A phenylalanine on a loop of the target, a thioredoxin-dependent peroxiredoxin from Candidatus Dojkabacteria, was the most distinctive residue of the site occupied by a 66-residue minibinder. All structures and changes in binding described here were predicted, and none was measured.

Target sequence: MLQAGDKAPLDIQLDTESQPRKLRDLLGTYTVLYFYPKDNTPGCTVQACSLRDYKEEITKAGAQIIGVSKDGIKSHKNFREKHNLNFELWSDTDTELMKAFGTLVEKSMFGKKYLGTKRSTFLISPEGTIIKVWPDADPKDHGLEILTALKQETAT

Starting binder sequence: GPAFNEAEMAIVRDYVAEWLEQNGYSEELIRHIRSPDATMDSMDELFQDNGVDFEKLNRYVIRKLQ

Folding the sequences together gives this model.
Amino acid sequence: MLQAGDKAPLDIQLDTESQPRKLRDLLGTYTVLYFYPKDNTPGCTVQACSLRDYKEEITKAGAQIIGVSKDGIKSHKNFREKHNLNFELWSDTDTELMKAFGTLVEKSMFGKKYLGTKRSTFLISPEGTIIKVWPDADPKDHGLEILTALKQETAT
Amino acid sequence: GPAFNEAEMAIVRDYVAEWLEQNGYSEELIRHIRSPDATMDSMDELFQDNGVDFEKLNRYVIRKLQ
Repeated sequence: MLQAGDKAPLDIQLDTESQPRKLRDLLGTYTVLYFYPKDNTPGCTVQACSLRDYKEEITKAGAQIIGVSKDGIKSHKNFREKHNLNFELWSDTDTELMKAFGTLVEKSMFGKKYLGTKRSTFLISPEGTIIKVWPDADPKDHGLEILTALKQETAT
Repeated sequence: GPAFNEAEMAIVRDYVAEWLEQNGYSEELIRHIRSPDATMDSMDELFQDNGVDFEKLNRYVIRKLQ
């Protein structure tokens, strides 16, 4: 998993509901980039809704929020509409961004191996450097946790 | 070995849902498991969130798939 001080991979392009995106497009602001297993599951919903509820304050503190999962664009659109999410979701169906961040874990269930998404969050500087990592993010109160960390980073 | 295909995933969802029903877990959990959108990764998250006895569930499903 990438660590604080590492450069984020800027040029991996992912599909979105509007236009293809890469982290280079977001330079000049802080970015809260979080990885989650699956749209519309209870834990992922709690996490997204917490970030939604704090989005205005996070934006005022100088950051934008991006969620990343293996789900396709149609699933992301439905997830955003169902829960009134107010930030972008990026589709990493080929897991290229997850591989680069190191957020994939090999798991085994029911006698089969699969690649699972580790719930994790990265705070990325306006220059593209990772400044804080939550390698095992707690979905409860995550918006407040992120806002608190962002305020410490941007303290005036 | 290779991952479960969609036909196998449908069978897995049914076995998981049956075991959860037999062991008194909530209807809301069971609805999420029965969804055609449920994946191995999403089911693992649901088990952790709901305190599912994964060791017993895992053995049950493996036996049913044999």

That residue, target Phe110, lay among side chains from binder helices 1, 3 and 4. Helix 3 also ran past a more polar stretch of the target that included Lys38, Lys107, Thr117 and Arg119. Each variant was made from the best design so far, called the template, and compared with it.

## Variant 1: positions 16 and 39

The swaps p.Val16Trp and p.Thr39Glu were together far inferior by the score. Binder Val16 in helix 1 had rested against target Phe110, while loop residue Thr39 only grazed target Lys38. The variant could not be placed reliably on the target. Tryptophan may have crowded the space around Phe110, but neither swap was tested alone.

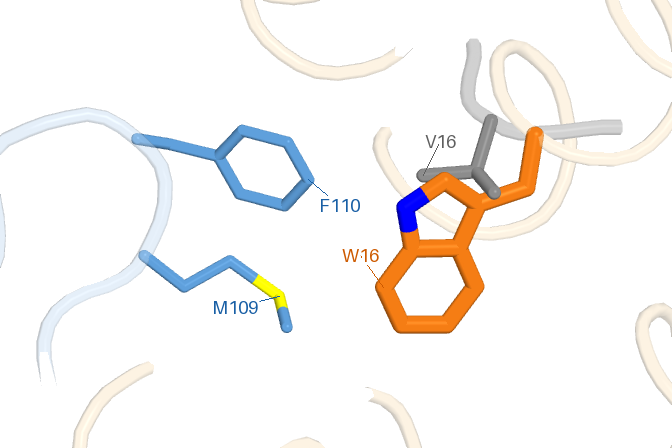
The p.Val16Trp swap is shown with the old side chain in gray, the new one in orange, and target Met109 and Phe110 in blue. The close-ups each come from a single predicted structure, whose polar contacts are dashed; the text counts only contacts that most of the models share.

## Variant 2: positions 45 and 61

Combining p.Glu45Val with p.Val61Ala left the score essentially level, and the template was retained. Binder Val45 still touched target Pro37 but lacked the glutamate's hydrogen bond to Thr41 and salt bridge to Arg119. Binder Ala61 stayed against target Phe110. New contacts, including a salt bridge from binder Asp41 to target Lys70, may have offset the losses.

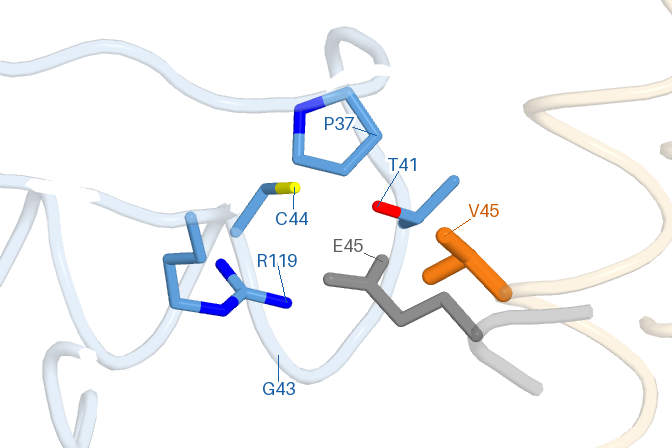
The p.Glu45Val swap is shown with target Pro37, Thr41 and Arg119.

## Variant 3: positions 2, 45 and 53

A variant carrying p.Pro2Lys, p.Glu45Tyr and p.Asp53Glu was superior by the score and became the template. In helix 3, Tyr45 gave up the glutamate's polar contacts but lay against target Pro37 and hydrogen-bonded to the Thr117 backbone. Binder position 2 lost its backbone hydrogen bond to target Lys112, and position 53 made no lasting contact. Tyrosine, offering both a ring and a hydroxyl, seemed the likeliest contributor, although it was not isolated.

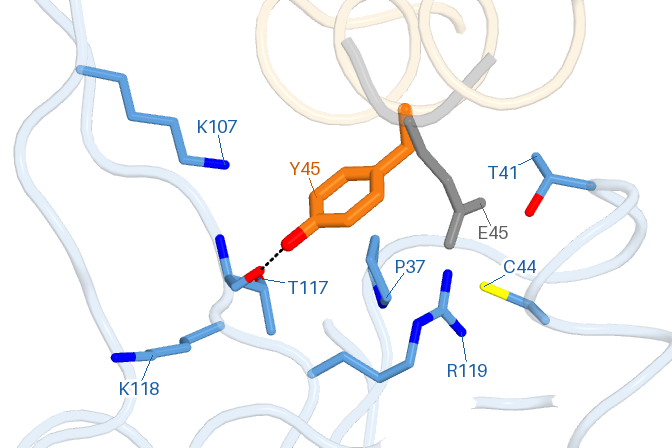
Target Pro37, Thr117 and Arg119 appear alongside p.Glu45Tyr.

## Variant 4: position 46

On its own, p.Leu46Pro was far inferior by the score. Binder Leu46 had leaned on target Thr41, whereas proline only brushed Pro42. Binder Phe47 also lost target Met109 and Phe110, and binder Asp49 lost its hydrogen bond to target Gly43. Proline lacks the amide hydrogen a helix relies on, so it probably distorted helix 3.

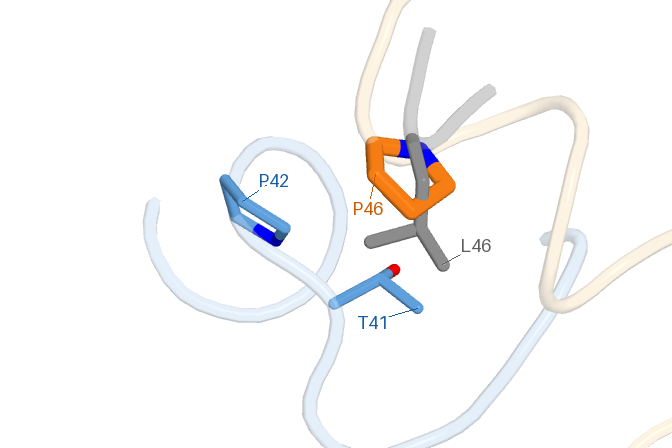
The p.Leu46Pro swap is drawn with target Thr41 and Pro42.

## Variant 5: positions 4, 43 and 58

By the score, the combination of p.Phe4Arg, p.Met43Ile and p.Asn58Ile was far inferior. In the template, binder Phe4 had contacted target Phe110 and Lys112, binder Met43 had met target Met109, and binder Asn58 had hydrogen-bonded to the Phe110 backbone. All three swaps altered the surroundings of one hydrophobic patch, but no dependable complex emerged to show which mattered.

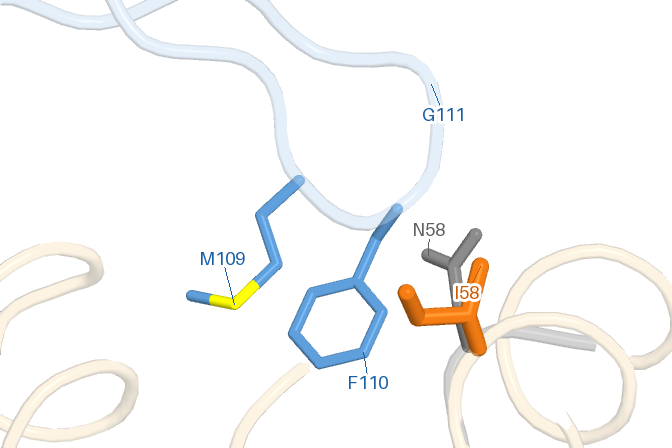
This view shows p.Asn58Ile with target Met109, Phe110 and Gly111.

## Variant 6: position 58

The single swap p.Asn58Phe proved inferior by the score. The new ring in helix 4 still touched target Phe110 but could not reproduce the asparagine's hydrogen bond to its backbone, and binder Phe47 lost contact with Phe110. Even this hydrophobic target residue apparently benefited from a polar partner for its main chain.

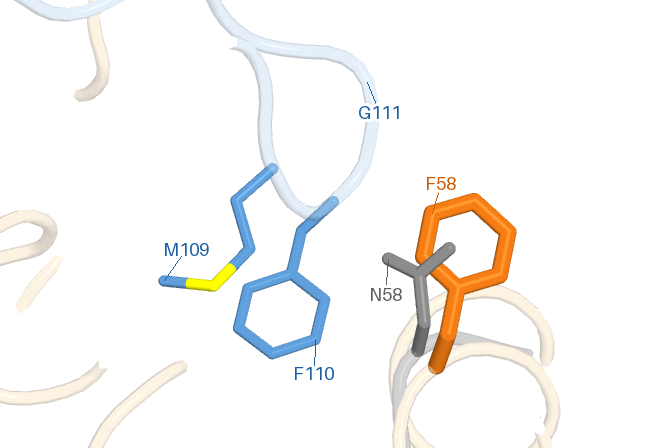
Target Met109, Phe110 and Gly111 accompany p.Asn58Phe.

## Variant 7: position 40

With p.Met40Asp, the design became far inferior by the score. Met40 in binder helix 3 had nestled among target Met109, Phe110 and Tyr114, while aspartate reached only Tyr114. Replacing a long, flexible nonpolar chain with a short charged one probably cost packing and put a carboxylate in unfavorable surroundings. A new salt bridge from binder Glu8 to target Lys112 did not compensate.

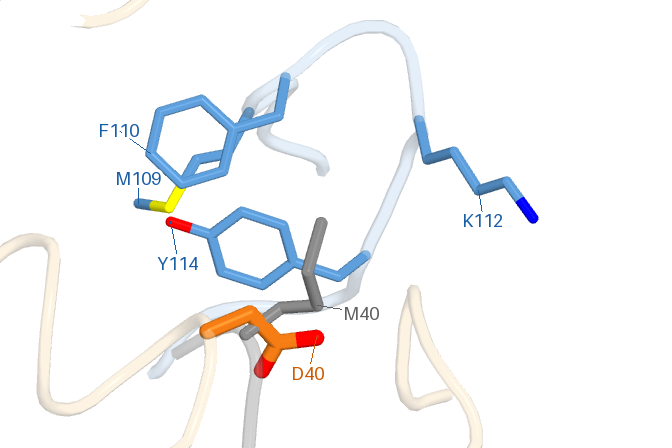
The p.Met40Asp swap is shown with target Met109, Phe110 and Tyr114.

## Variant 8: position 41

The p.Asp41Ser variant was inferior by the score. Binder Asp41 in helix 3 had formed a salt bridge with target Lys70, hydrogen-bonded to the backbone and side chain of Thr117, and lain against Tyr114 and Gly116. Serine kept only the Tyr114 contact, presumably lacking the charge and reach for the rest.

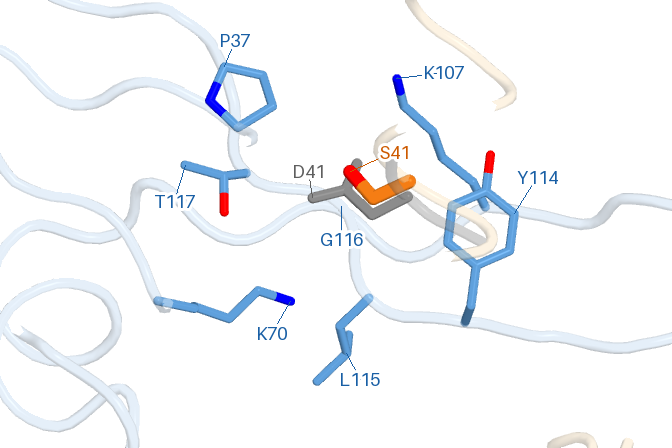
Target Lys70, Tyr114, Gly116 and Thr117 appear with p.Asp41Ser.

## Variant 9: position 41

The charge-preserving swap p.Asp41Glu was also inferior by the score. Binder Glu41 retained the salt bridge to target Lys70 and the bond to the Thr117 backbone, but lost the side-chain hydrogen bond and packing with that threonine. Together with the serine result, this suggested that aspartate's length mattered as well as its charge.

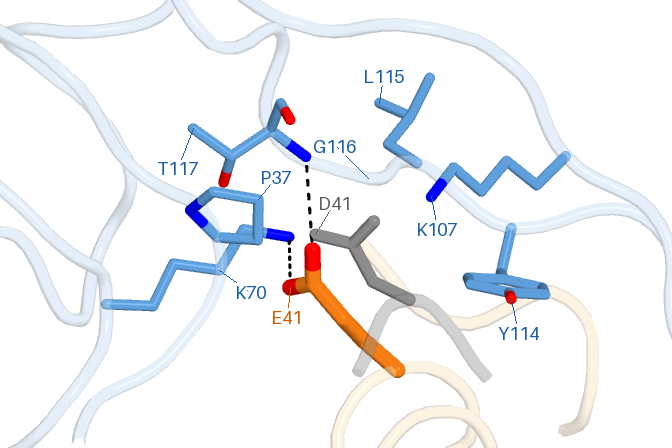
The p.Asp41Glu swap is drawn with target Lys70, Tyr114 and Thr117.

## Variant 10: positions 28 and 49

Together, p.Glu28Asp and p.Asp49Glu were superior by the score, and both were carried forward. Glu49 in helix 3 kept the hydrogen bond to the target Gly43 backbone and exchanged contact with Pro42 for a salt bridge to Arg119. Binder His32 now met target Pro42, and binder Tyr45 bonded to the Arg119 backbone. Binder position 28 had no stable target contact, so the longer reach of Glu49 was the more plausible, though unproven, cause.

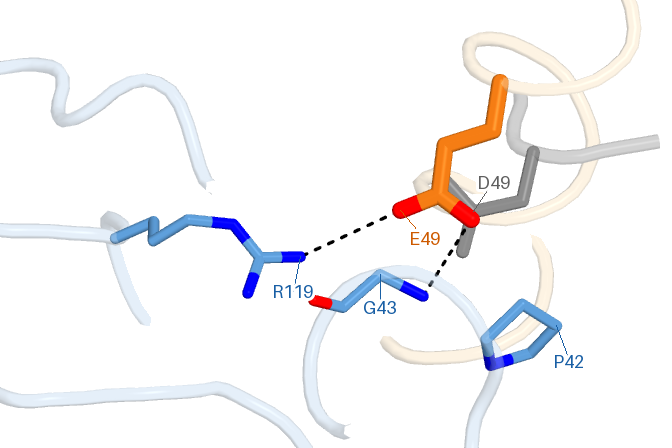
This view shows p.Asp49Glu with target Pro42, Gly43 and Arg119.

## Variant 11: position 49

Against the new template, p.Glu49Asn was far inferior by the score. Binder Asn49 merely skimmed target Pro42 and Gly43, losing both the backbone hydrogen bond and the Arg119 salt bridge. The contacts just gained by binder His32 and Tyr45 also disappeared, supporting the idea that a long acidic side chain organized this region.

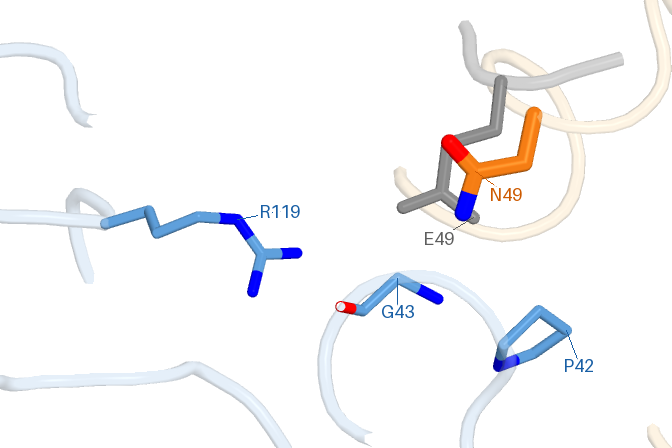
Target Pro42, Gly43 and Arg119 accompany p.Glu49Asn.

## Variant 12: position 65

The p.Leu65Met variant was comparable by the score and was not adopted. Leu65 in binder helix 4 had scarcely reached target Phe110, and methionine made no persistent contact. A conservative swap at the edge of the interface apparently mattered little.

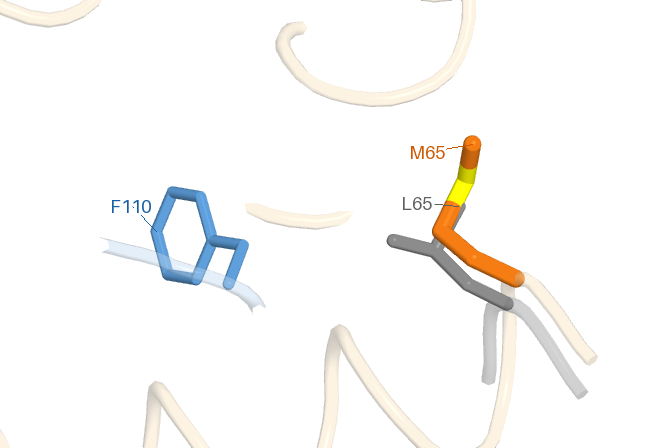
The p.Leu65Met swap is shown with target Phe110.

## Variant 13: positions 37, 44 and 62

Introducing p.Asp37Tyr, p.Asp44Phe and p.Ile62Phe gave a design inferior by the score. Binder position 37 lost its backbone hydrogen bond to target Lys38. Binder Phe44 lay against target Lys107 and Met109 without the aspartate's salt bridge to Lys107 or hydrogen bond to Tyr114. Binder Phe62 kept target Phe110 and added Gly111. The added aromatic surface seemingly did not repay the lost polar contacts, though individual effects were unresolved.

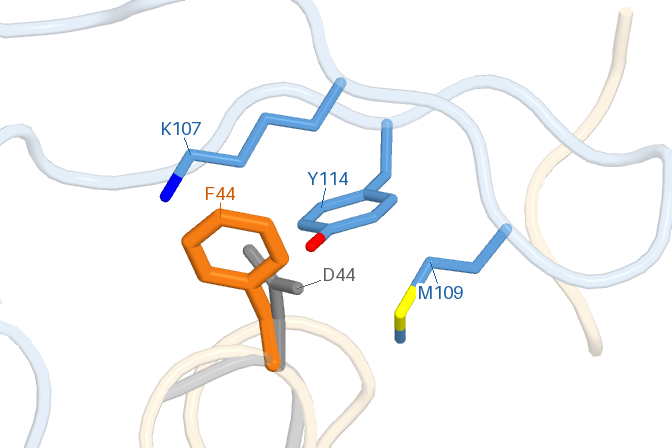
Target Lys107, Met109 and Tyr114 appear with p.Asp44Phe.

## Variant 14: positions 2, 28 and 47

The set p.Lys2Gly, p.Asp28Leu and p.Phe47Trp ranked as inferior by the score. In helix 3, Phe47 had spanned target Met109 and Phe110, but tryptophan touched only Met109. Binder Gly2 lacked the backbone hydrogen bond that Lys2 made to target Lys112 in this template, and position 28 remained without a stable contact. A poorly fitting indole or a looser N-terminus could have been responsible.

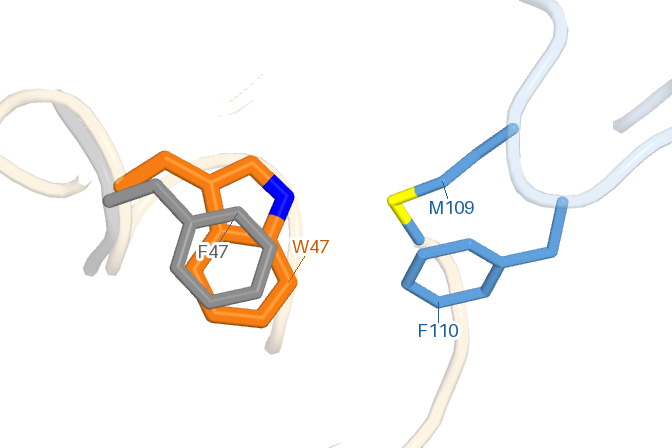
The p.Phe47Trp swap is drawn with target Met109 and Phe110.

## Variant 15: position 39

The lone swap p.Thr39Asp was superior by the score and entered the template. In the loop before helix 3, threonine had hardly touched target Lys38, whereas aspartate formed a salt bridge with it. Charge pairing probably explained the gain, although binder Asp41 also regained its salt bridge to target Lys70 while losing contact with Tyr114.

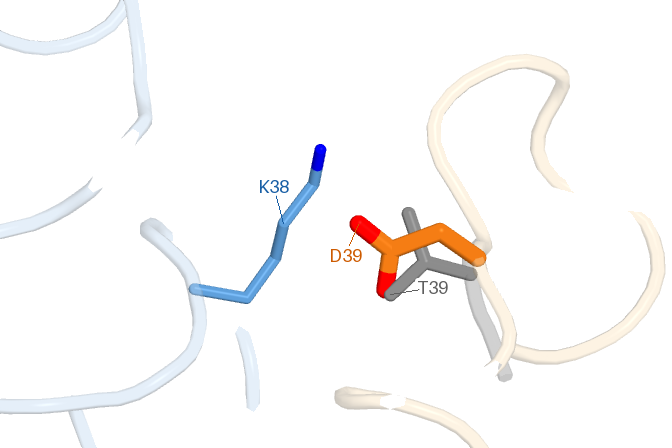
This view shows p.Thr39Asp with target Lys38.

## Variant 16: positions 32 and 61

Pairing p.His32Val with p.Val61Leu was far inferior by the score. His32 in binder helix 2 had rested on target Pro42, a contact valine did not maintain. Binder Leu61 still met target Phe110. Lost packing on the proline or crowding by the larger leucine may have contributed, but the contacts did not fully explain so large a drop.

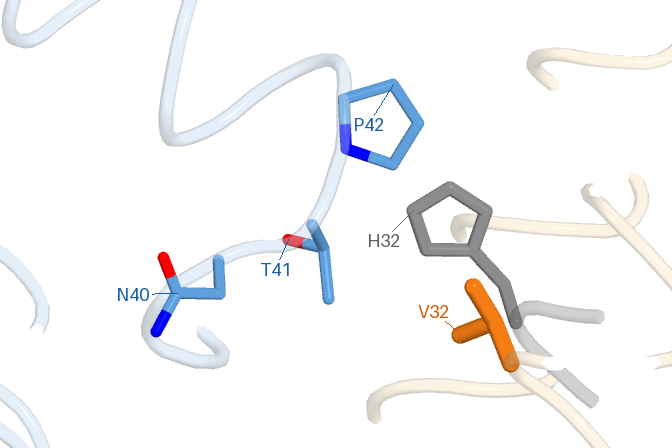
Target Asn40, Thr41 and Pro42 accompany p.His32Val.

## Variant 17: positions 47 and 61

The variant with p.Phe47Trp and p.Val61Glu was far inferior by the score. Binder Phe47 and Val61 had both bordered target Phe110, and no trustworthy bound arrangement was found after the swaps. Since Trp47 had still allowed a complex in variant 14, a charge beside the target's nonpolar ring was the stronger suspect, though it was not tested separately.

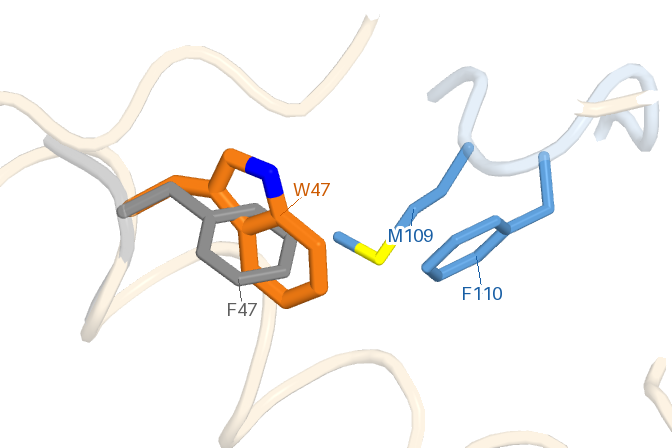
The p.Phe47Trp swap is shown with target Met109 and Phe110.

## The resulting design

Variant 15 was the best overall and was far superior to the starting design by the score, with a confidently predicted interface. It carried p.Pro2Lys, p.Glu28Asp, p.Thr39Asp, p.Glu45Tyr, p.Asp49Glu and p.Asp53Glu.

Final binder sequence: GKAFNEAEMAIVRDYVAEWLEQNGYSEDLIRHIRSPDADMDSMDYLFQENGVEFEKLNRYVIRKLQ

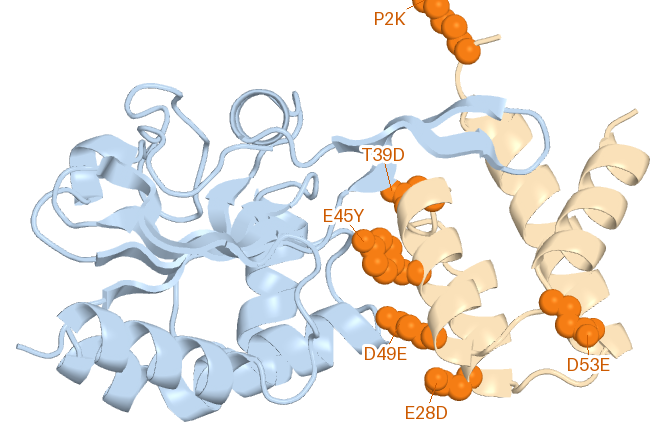
The whole final complex is shown with the target in pale blue, the binder in pale orange, and side chains that differ from the start as orange spheres.

The predictions favored a nonpolar enclosure for target Met109 and Phe110, built from binder Phe4, Val12, Val16, Met40, Phe47, Phe54, Leu57, Val61 and Ile62, with Asn58 supplying a hydrogen bond to the target backbone. Along the polar stretch they favored acids of matched length: binder Asp39 for target Lys38, Asp41 for target Lys70 and Thr117, and the longer Glu49 for target Gly43 and Arg119. Support for binder Asp44 at target Lys107, Tyr45 at target Pro37 and His32 at target Pro42 came only from combined swaps.

Predicted binding suffered from proline within helix 3, aspartate in place of Met40, and replacements that broke the polar contacts of binder Asp41, Glu49 or Asn58. Less directly, the predictions also argued against added bulk or charge in the pocket around target Phe110.